# A helical minibinder against cytidine deaminase

The target was a cytidine deaminase, an enzyme of the kind that converts cytidine to uridine, and the chain used may be just one domain of it. The binding site spanned a helix near the start of the chain, a neighboring strand, part of a later helix and nearby loops. The binder was a helical protein of 79 residues.

Target sequence: MDIKKDNAMYMQIAQIAANRSYAQRLKVGCVIVKNNSIISFGWNGMPTGYDNCCEIEVDGKLVTRPEVQHAELNAISKLAYNGYSSHGASIYITHSPCMHCSLLIQKCGIEAVYYHEIYRDDSGLKFLRAAGIHVEQL

Starting binder: DEAQELIDLMKEIMELTMNYRLKEGIKDEEAFKKQMEKIRETAINYAKENGIELSDELLEEAEDIKEEVIEEFKKAVNQ

Structure prediction before any mutation:
């Protein structure tokens, strides 16, 4: 598998996906690749059927609405919805996954995680590495 | 419109992929065609999975975009 040759391409595709996000605080995108094919993508945003406003103002500050879905969750759940397996797949994410999304990634059998920027902290990355998943910054 | 935005995203992905393949000196037209078809399929499945209605016009636009990108690749490889 010539995955390293295409790593830069897939990360840039994840960024293109991120640009679709209406989130004002942070735009996150991801792409899931298996057998050298893109099998899913996603970005953070409101669920289907909601308006696309991801933040509300609370005491003069923008606060992310609780319904906002993480890019990783959106991409992974679309595979489950369509009956596809993420087992053995790689995921490319513009920002490091939080702990919650990292647990999801591990449980779904994803074997490699590529990220561009660390967001907030690295606890998710540490978990993924400890679980034996390949983690690499691109 | 969500449907049009998804087709526009599909196009961006196809064009970026083409540019990477051309930069790498890849000339395999059949492999490139297969990759473009997979990208189109993935975008259409995304629409289905999200309840985004793709009109017959948008489905035709998706197919036309795929064929245009494939033709552009062929032209560039044969320069």
């Amino acid at each position: 598998m010539d995955i390293k040759k295409d790593n830069a391409m897939y990360m840039q595709i994840a960024q293109i996906a991120a640009n679709r996000s209406y989130a004002q605080r942070l735009k996150v995108g991801c792409v899931i690749v298996k057998n050298n094919s893109i099998i899913s993508f996603g970005w953070n945003g409101m669920p289907t059927g909601y308006d696309n406003c991801c933040e509300i103002e609370v005491d003069g500050k923008l606060v992310t609405r609780p319904e906002v879905q993480h890019a990783e969750l959106n991409a992974i759940s679309k595979l489950a919805y369509n009956g596809y397996s993420s087992h053995g797949a790689s995921i490319y994410i513009t920002h490091s996954p939080c702990m919650h999304c990292s647990l999801l990634i591990q449980k779904c059998g994803i074997e490699a995680v590529y990220y561009h920027e660390i967001y907030r902290d690295d606890s998710g990355l540490k978990f993924l590495r400890a679980a034996g998943i390949h983690v690499e910054q691109l | 419109d969500e449907a049009q935005e998804l087709i526009d995203l599909m196009k961006e992905i196809m064009e970026l992929t083409m540019n990477y393949r051309l930069k790498e000196g890849i000339k395999d037209e059949e492999a490139f065609k297969k990759q473009m078809e997979k990208i189109r399929e993935t975008a259409i499945n995304y629409a289905k999975e999200n309840g985004i209605e793709l009109s017959d016009e948008l489905l035709e636009e998706a197919e036309d975009i795929k064929e245009e990108v494939i033709e552009e690749f062929k032209k560039a490889v044969n320069q």

All structures were predicted, and the effect of each change was worked out by comparing computed interface scores, so nothing here was measured. Each step altered the binder's parent sequence, meaning the best design up to that point.

## The two contact helices

The first step changed R to N at position 21, and predicted binding was greatly reduced. From the binder's first helix, R21 had formed a salt bridge with target D6 and lain against target M9. Asparagine, shorter and uncharged, made no lasting contact, and the binder settled into a different pose. The long, positive side chain probably helped fix this end of the helix.

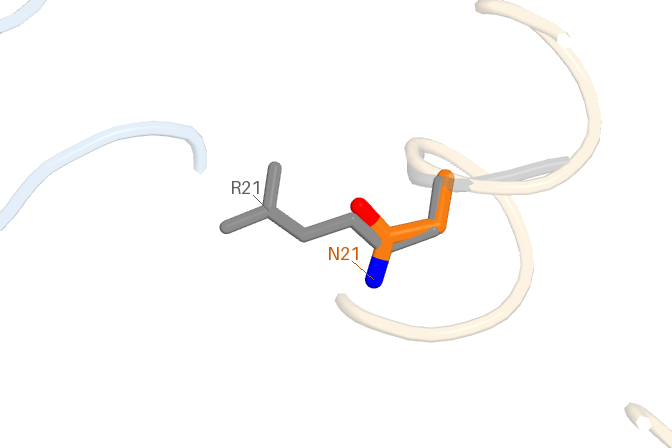
R to N at position 21, with the old binder laid onto the new pose and no target residue near enough to draw; in close-ups, old side chains are gray, new ones orange and target residues blue. Throughout, dashed lines are the polar contacts of just the one model drawn; only those that persist from model to model count as bonds in the text.

With Y to L at position 46, in the second helix, predicted binding was essentially unchanged, and the parent stayed. Leucine kept the tyrosine's packing against target F41 and W43 and also reached K78. Elsewhere, binder I13 gained contact with target F41 while binder L6 lost it, and binder E5 lost its hydrogen bond to target Y22. An aromatic ring seemed optional here, provided a sizable nonpolar group remained.

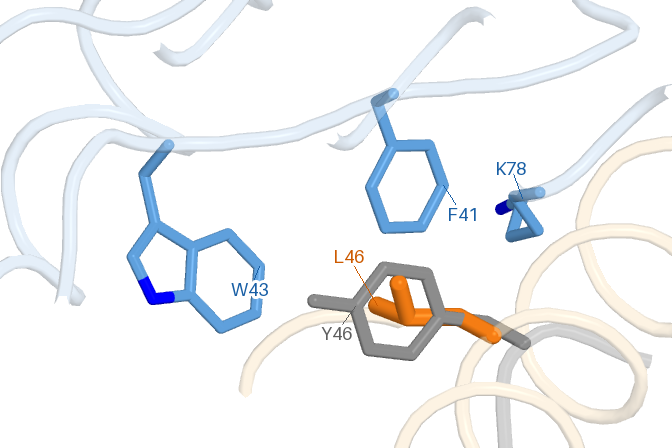
Y to L at position 46, with target F41, W43 and K78.

Changing L to R at position 9 ranked far worse. Binder L9 had nestled among target I16, R20, F41 and W43, and the variant could not be placed with confidence. Arginine would have brought a positive charge into a mostly nonpolar patch, next to the target's own arginine, which may explain the result.

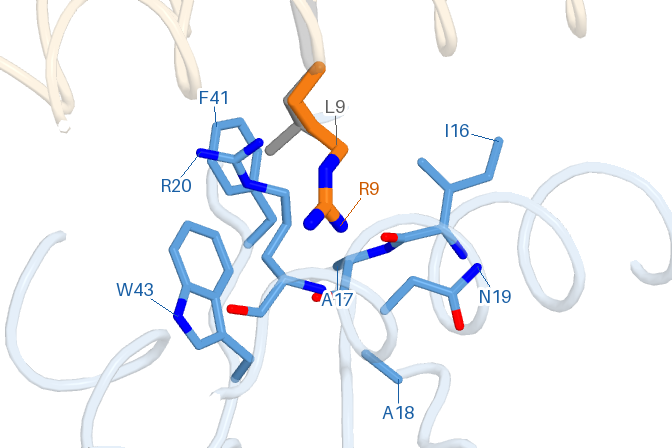
L to R at position 9, overlaid on the parent's pose, with target I16, R20, F41 and W43 among the residues drawn.

Computed binding went down steeply with L to E at position 16. The leucine had rested on Q12, I13 and I16 of the target helix, whereas the glutamate variant had no reliable pose. A carboxylate gives up water at a high cost, and two isoleucines could probably offer little in return.

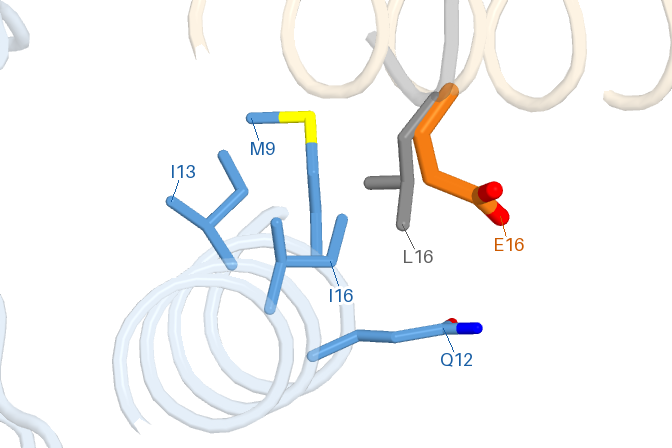
L to E at position 16, overlaid on the parent's pose, with target M9, Q12, I13 and I16.

The next step paired K to G at position 38 with A to K at position 43, and it scored far below the parent. In the second helix, K38 had leaned on target S37, and A43 had only grazed target F41. No dependable pose emerged. Glycine could have loosened the helix, or lysine could have crowded the interface, but the two effects could not be separated.

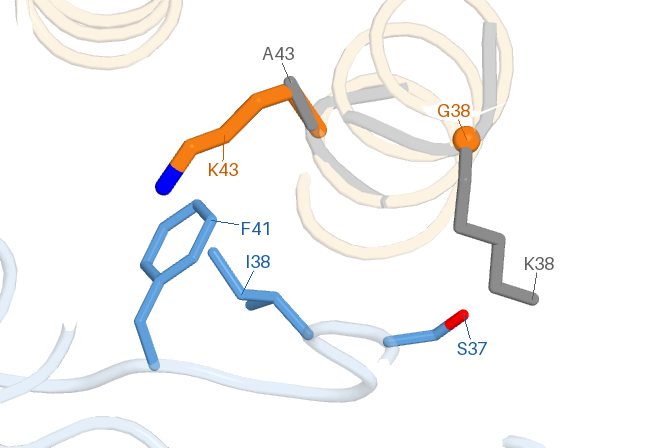
K to G at position 38 and A to K at position 43, overlaid on the parent's pose, with target S37, I38 and F41.

On its own, T to G at position 42 was expected to hurt badly. Binder T42 had hydrogen-bonded to the backbone of target I38 and packed against F41, and without it the binding position became uncertain. Threonine offers both a hydroxyl and a methyl group, which likely suited a strand edge beside an aromatic ring. Glycine offers neither.

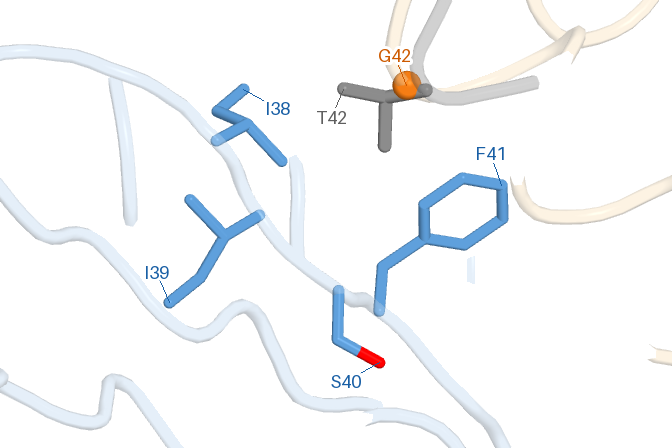
T to G at position 42, with target I38, I39, S40 and F41.

## The first helix and the target surface beneath it

E to Y at position 5 ranked worse than the parent. The glutamate had packed against target R20, formed a salt bridge and a backbone hydrogen bond with it, and hydrogen-bonded to target Y22. Tyrosine kept only the packing, and binder R21 lost touch with target M9. A neutral ring apparently could not make up for the polar links.

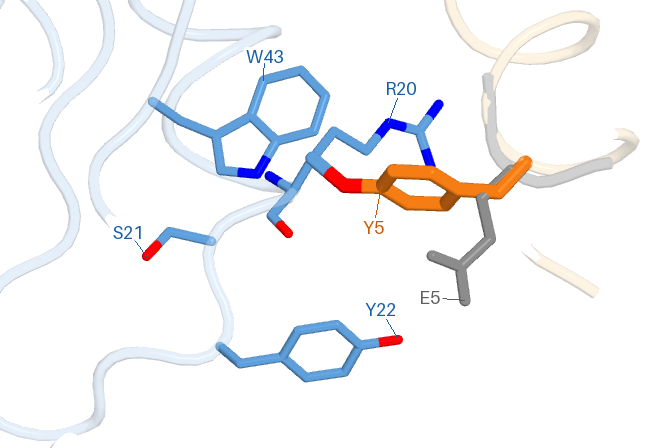
E to Y at position 5, with target R20, S21, Y22 and W43.

Predicted binding was sharply reduced by L to W at position 16. Leucine's contacts with target Q12, I13 and I16 gave way to a complex with no trustworthy pose. Tryptophan is hydrophobic too, so the likely difficulty was fitting its broad, rigid rings between two helices.

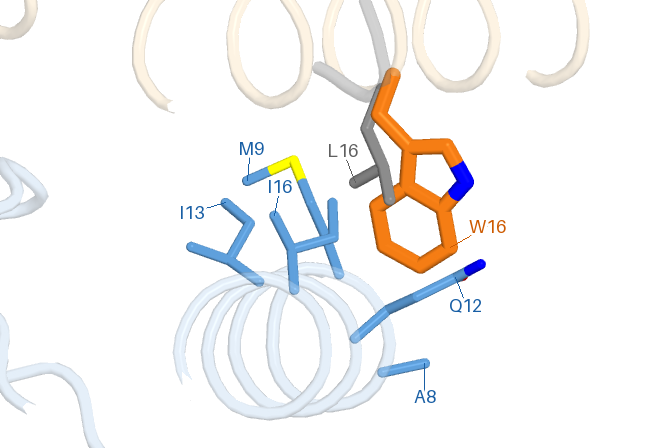
L to W at position 16, overlaid on the parent's pose, with target A8, M9, Q12, I13 and I16.

When L to T at position 16 was combined with E to K at position 49, computed binding went far down. The binder took another pose, in which T16 met target M9 instead of Q12, I13 and I16. Binder E49 had packed against target K78, Y81 and N82 and hydrogen-bonded to N82, but lysine held no stable contact. Lost packing at 16 and repulsion from target K78 were both plausible causes.

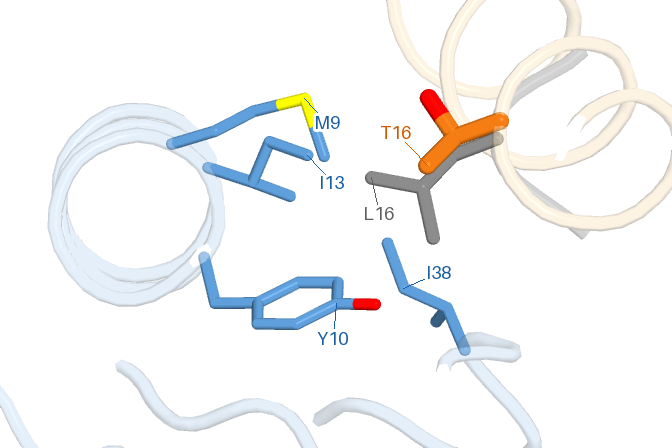
L to T at position 16, with the old binder laid onto the new pose beside target M9, Y10, I13 and I38.

The variant with L to P at position 9 scored below the parent. Of leucine's four partners on the target, proline retained only R20, although binder I13 picked up target I16. Proline is short and tends to disturb helices, so it probably left the aromatic patch poorly covered.

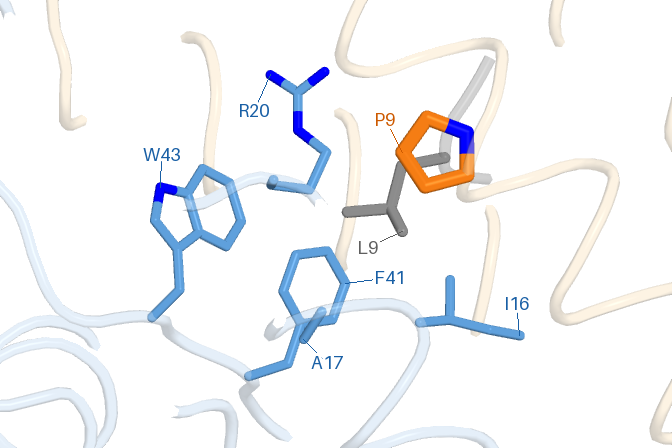
L to P at position 9, with target I16, A17, R20, F41 and W43.

## Positions facing the target's strand and helix

T to G at position 42, this time with N to Q at position 45, ranked far worse. Binder N45 had only brushed target N82 and Y84, while T42 had engaged target I38 and F41. Again the pose was unresolved. The glycine alone had already done as much, so the step showed only that glutamine did not rescue it.

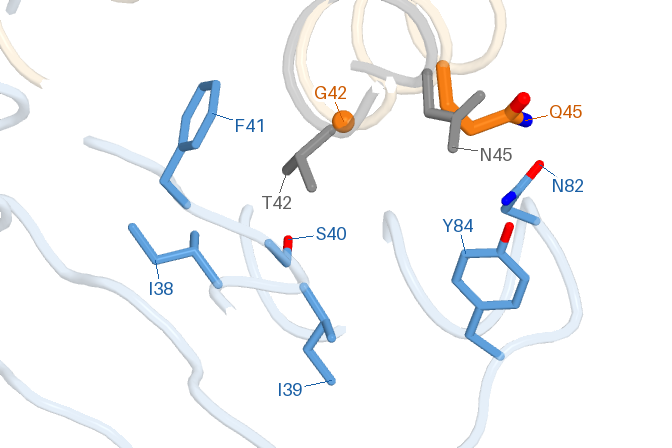
T to G at position 42 and N to Q at position 45, overlaid on the parent's pose, with target I38 to F41, N82 and Y84.

T to V at position 17, together with E to K at position 60, ranked better, and this variant became the parent sequence. Residue 17 lay against target M9 before and after, and residue 60, in the third helix, made no persistent target contact in either form. Valine replaces threonine's hydroxyl with a methyl group, which may suit a methionine neighbor. Still, the contacts did not explain the gain, and neither change was tested alone.

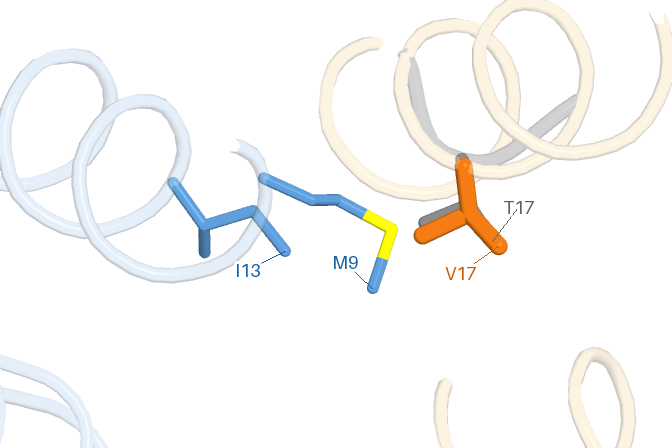
T to V at position 17, with target M9 and I13.

Against this new parent, L to V at position 9 plus E to K at position 12 was expected to hurt greatly. Valine kept target R20 but lost F41 and W43, and lysine hardly reached target I16, where the glutamate had packed. Binder K38 and T42 gained contacts on the target strand, while E5, Y20 and E24 of the binder each lost one. Like proline, valine seemed too short for the aromatic patch, though the charge reversal may have contributed.

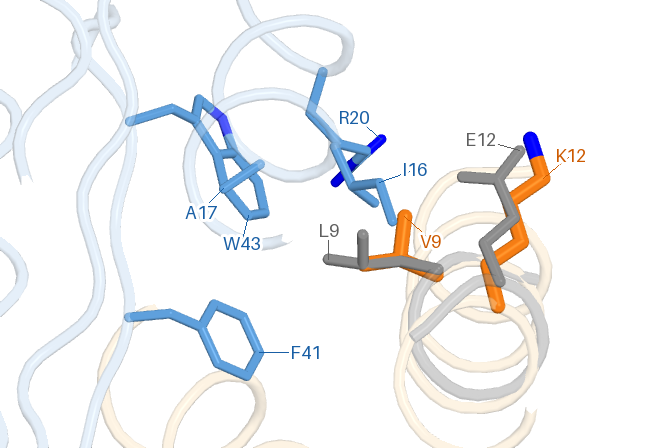
L to V at position 9 and E to K at position 12, with target I16, A17, R20, F41 and W43.

Computed binding went down with L to Q at position 16. In this parent, the leucine touched target M9, Q12 and I13, whereas glutamine touched I13 and I16. Binder Y20 lost its packing on target Q12, though binder I13 gained target F41. A neutral amide could be accommodated, but presumably matched this nonpolar surface less well than leucine.

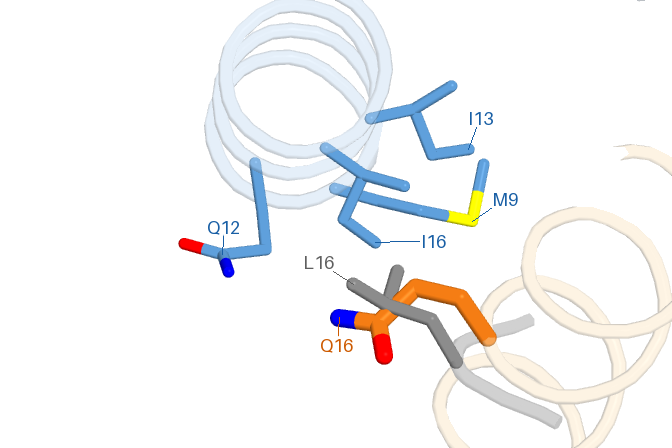
L to Q at position 16, with target M9, Q12, I13 and I16.

The step with E to I at position 12 scored far below the parent. Both side chains packed against target I16, but binder L9 lost target F41 and binder Y20 lost its packing on target Q12. The contact at position 12 itself did not explain the drop. Perhaps the helix shifted, or the negative charge mattered near target R20.

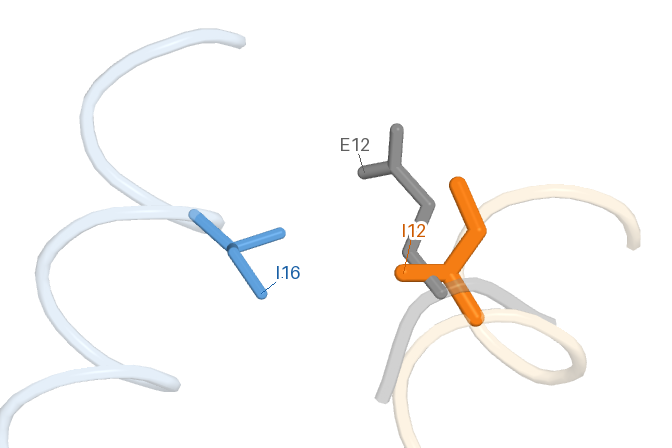
E to I at position 12, with target I16.

L to M at position 16 came with R to K at position 21, and predicted binding was much reduced. Methionine touched target I16 in place of M9, Q12 and I13. Lysine preserved the salt bridge to target D6 but lost the packing on M9. New strand contacts from binder K38 and T42 did not compensate. Both changes were conservative, which suggested that shape mattered in this region, although neither could be blamed individually.

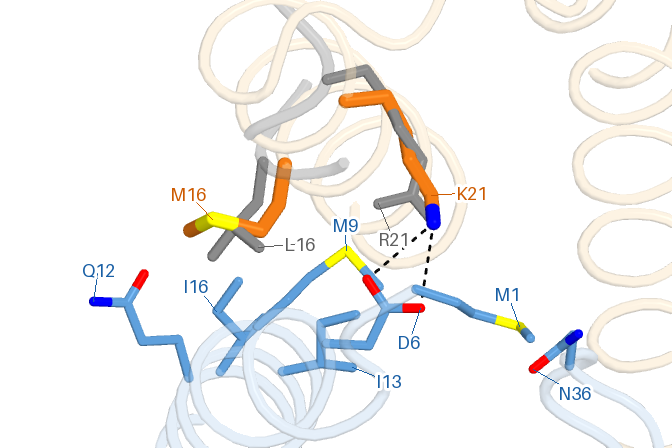
L to M at position 16 and R to K at position 21, with target D6, M9, Q12, I13 and I16 among the residues drawn.

## The far end of the second helix

Computed binding went up strongly with E to A at position 49, and the change was carried into the parent sequence. Alanine still packed against target K78 and Y81 but gave up glutamate's contacts with N82. New hydrogen bonds involving backbone atoms joined binder N45 to target N82 and binder K48 to target Y81, and binder I13 reached target F41. Binder E5, L16 and E24 each lost a contact. The small, helix-friendly side chain probably let the second helix sit closer, at the modest price of one side-chain hydrogen bond.

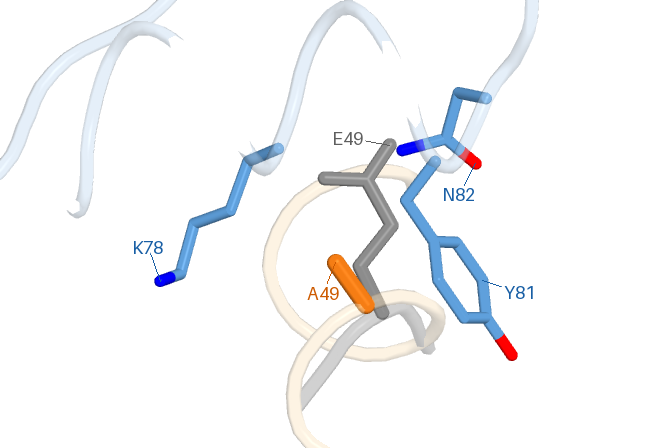
E to A at position 49, with target K78, Y81 and N82.

## The middle and end of the first helix

I to S at position 13 and E to R at position 24 together ranked far worse than the updated parent. Binder I13 had packed against target I13 and F41, but serine scarcely met the former and lost the latter. Binder E24 had sat near the like charge of target D6, whereas arginine formed salt bridges with target D2 and D6 and lay against K5. Binder L16 also regained target M9. The lost central packing may have outweighed the better charge pairing, but the arginine was never tested separately.

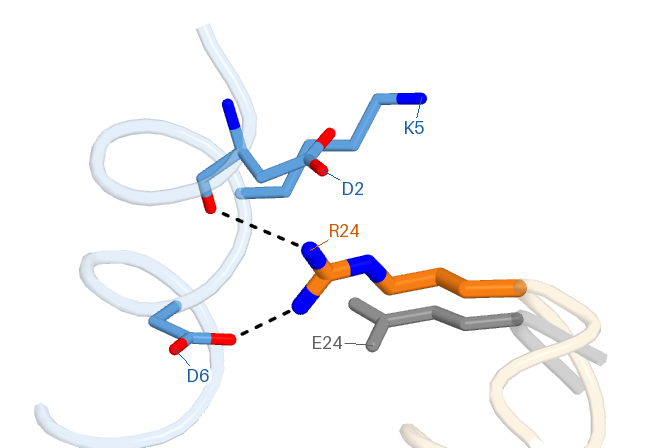
E to R at position 24, with target D2, K5 and D6.

I to E at position 13 scored far below the parent. The isoleucine had bridged target I13 and F41, and the glutamate variant yielded no credible pose. Together with the serine variant, this suggested that the position needed a substantial nonpolar side chain.

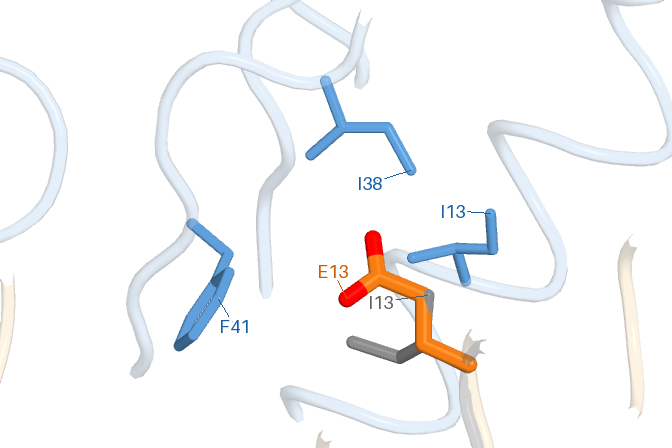
I to E at position 13, overlaid on the parent's pose, with target I13, I38 and F41.

## What the target asked of a binder

The best design overall carried T to V at position 17, E to A at position 49 and E to K at position 60. It ranked far better than the starting binder, and its interface was predicted with confidence.

Final binder: DEAQELIDLMKEIMELVMNYRLKEGIKDEEAFKKQMEKIRETAINYAKANGIELSDELLKEAEDIKEEVIEEFKKAVNQ

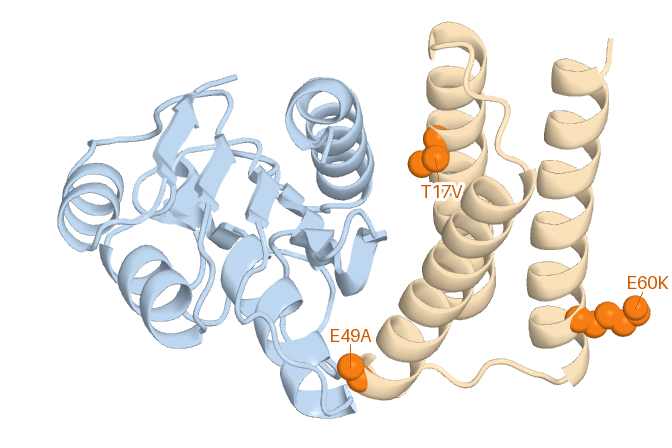
The whole final complex, with the target in pale blue, the binder in pale orange and side chains that differ from the start as orange spheres.

The predictions favored a closely fitted nonpolar face on the binder's first helix. Leucine at 9 covered target F41 and W43, isoleucine at 13 joined target I13 and F41, and leucine at 16 lay along the target helix. Valine at 17 met target M9, though its benefit was seen only alongside lysine at 60. Around this face, the predictions favored arginine at 21, paired with target D6, and glutamate at 12, which formed a salt bridge with target R20 in the final model. Glutamate also beat tyrosine at 5, although it was no longer among the final contacts.

On the second helix, the predictions favored threonine at 42 against the target strand, either tyrosine or leucine at 46, and a small alanine at 49 beside target K78 and Y81. They argued against glycine at 42, against charged or polar residues at 9, 13 and 16, and against side chains too short for position 9 or too bulky for position 16.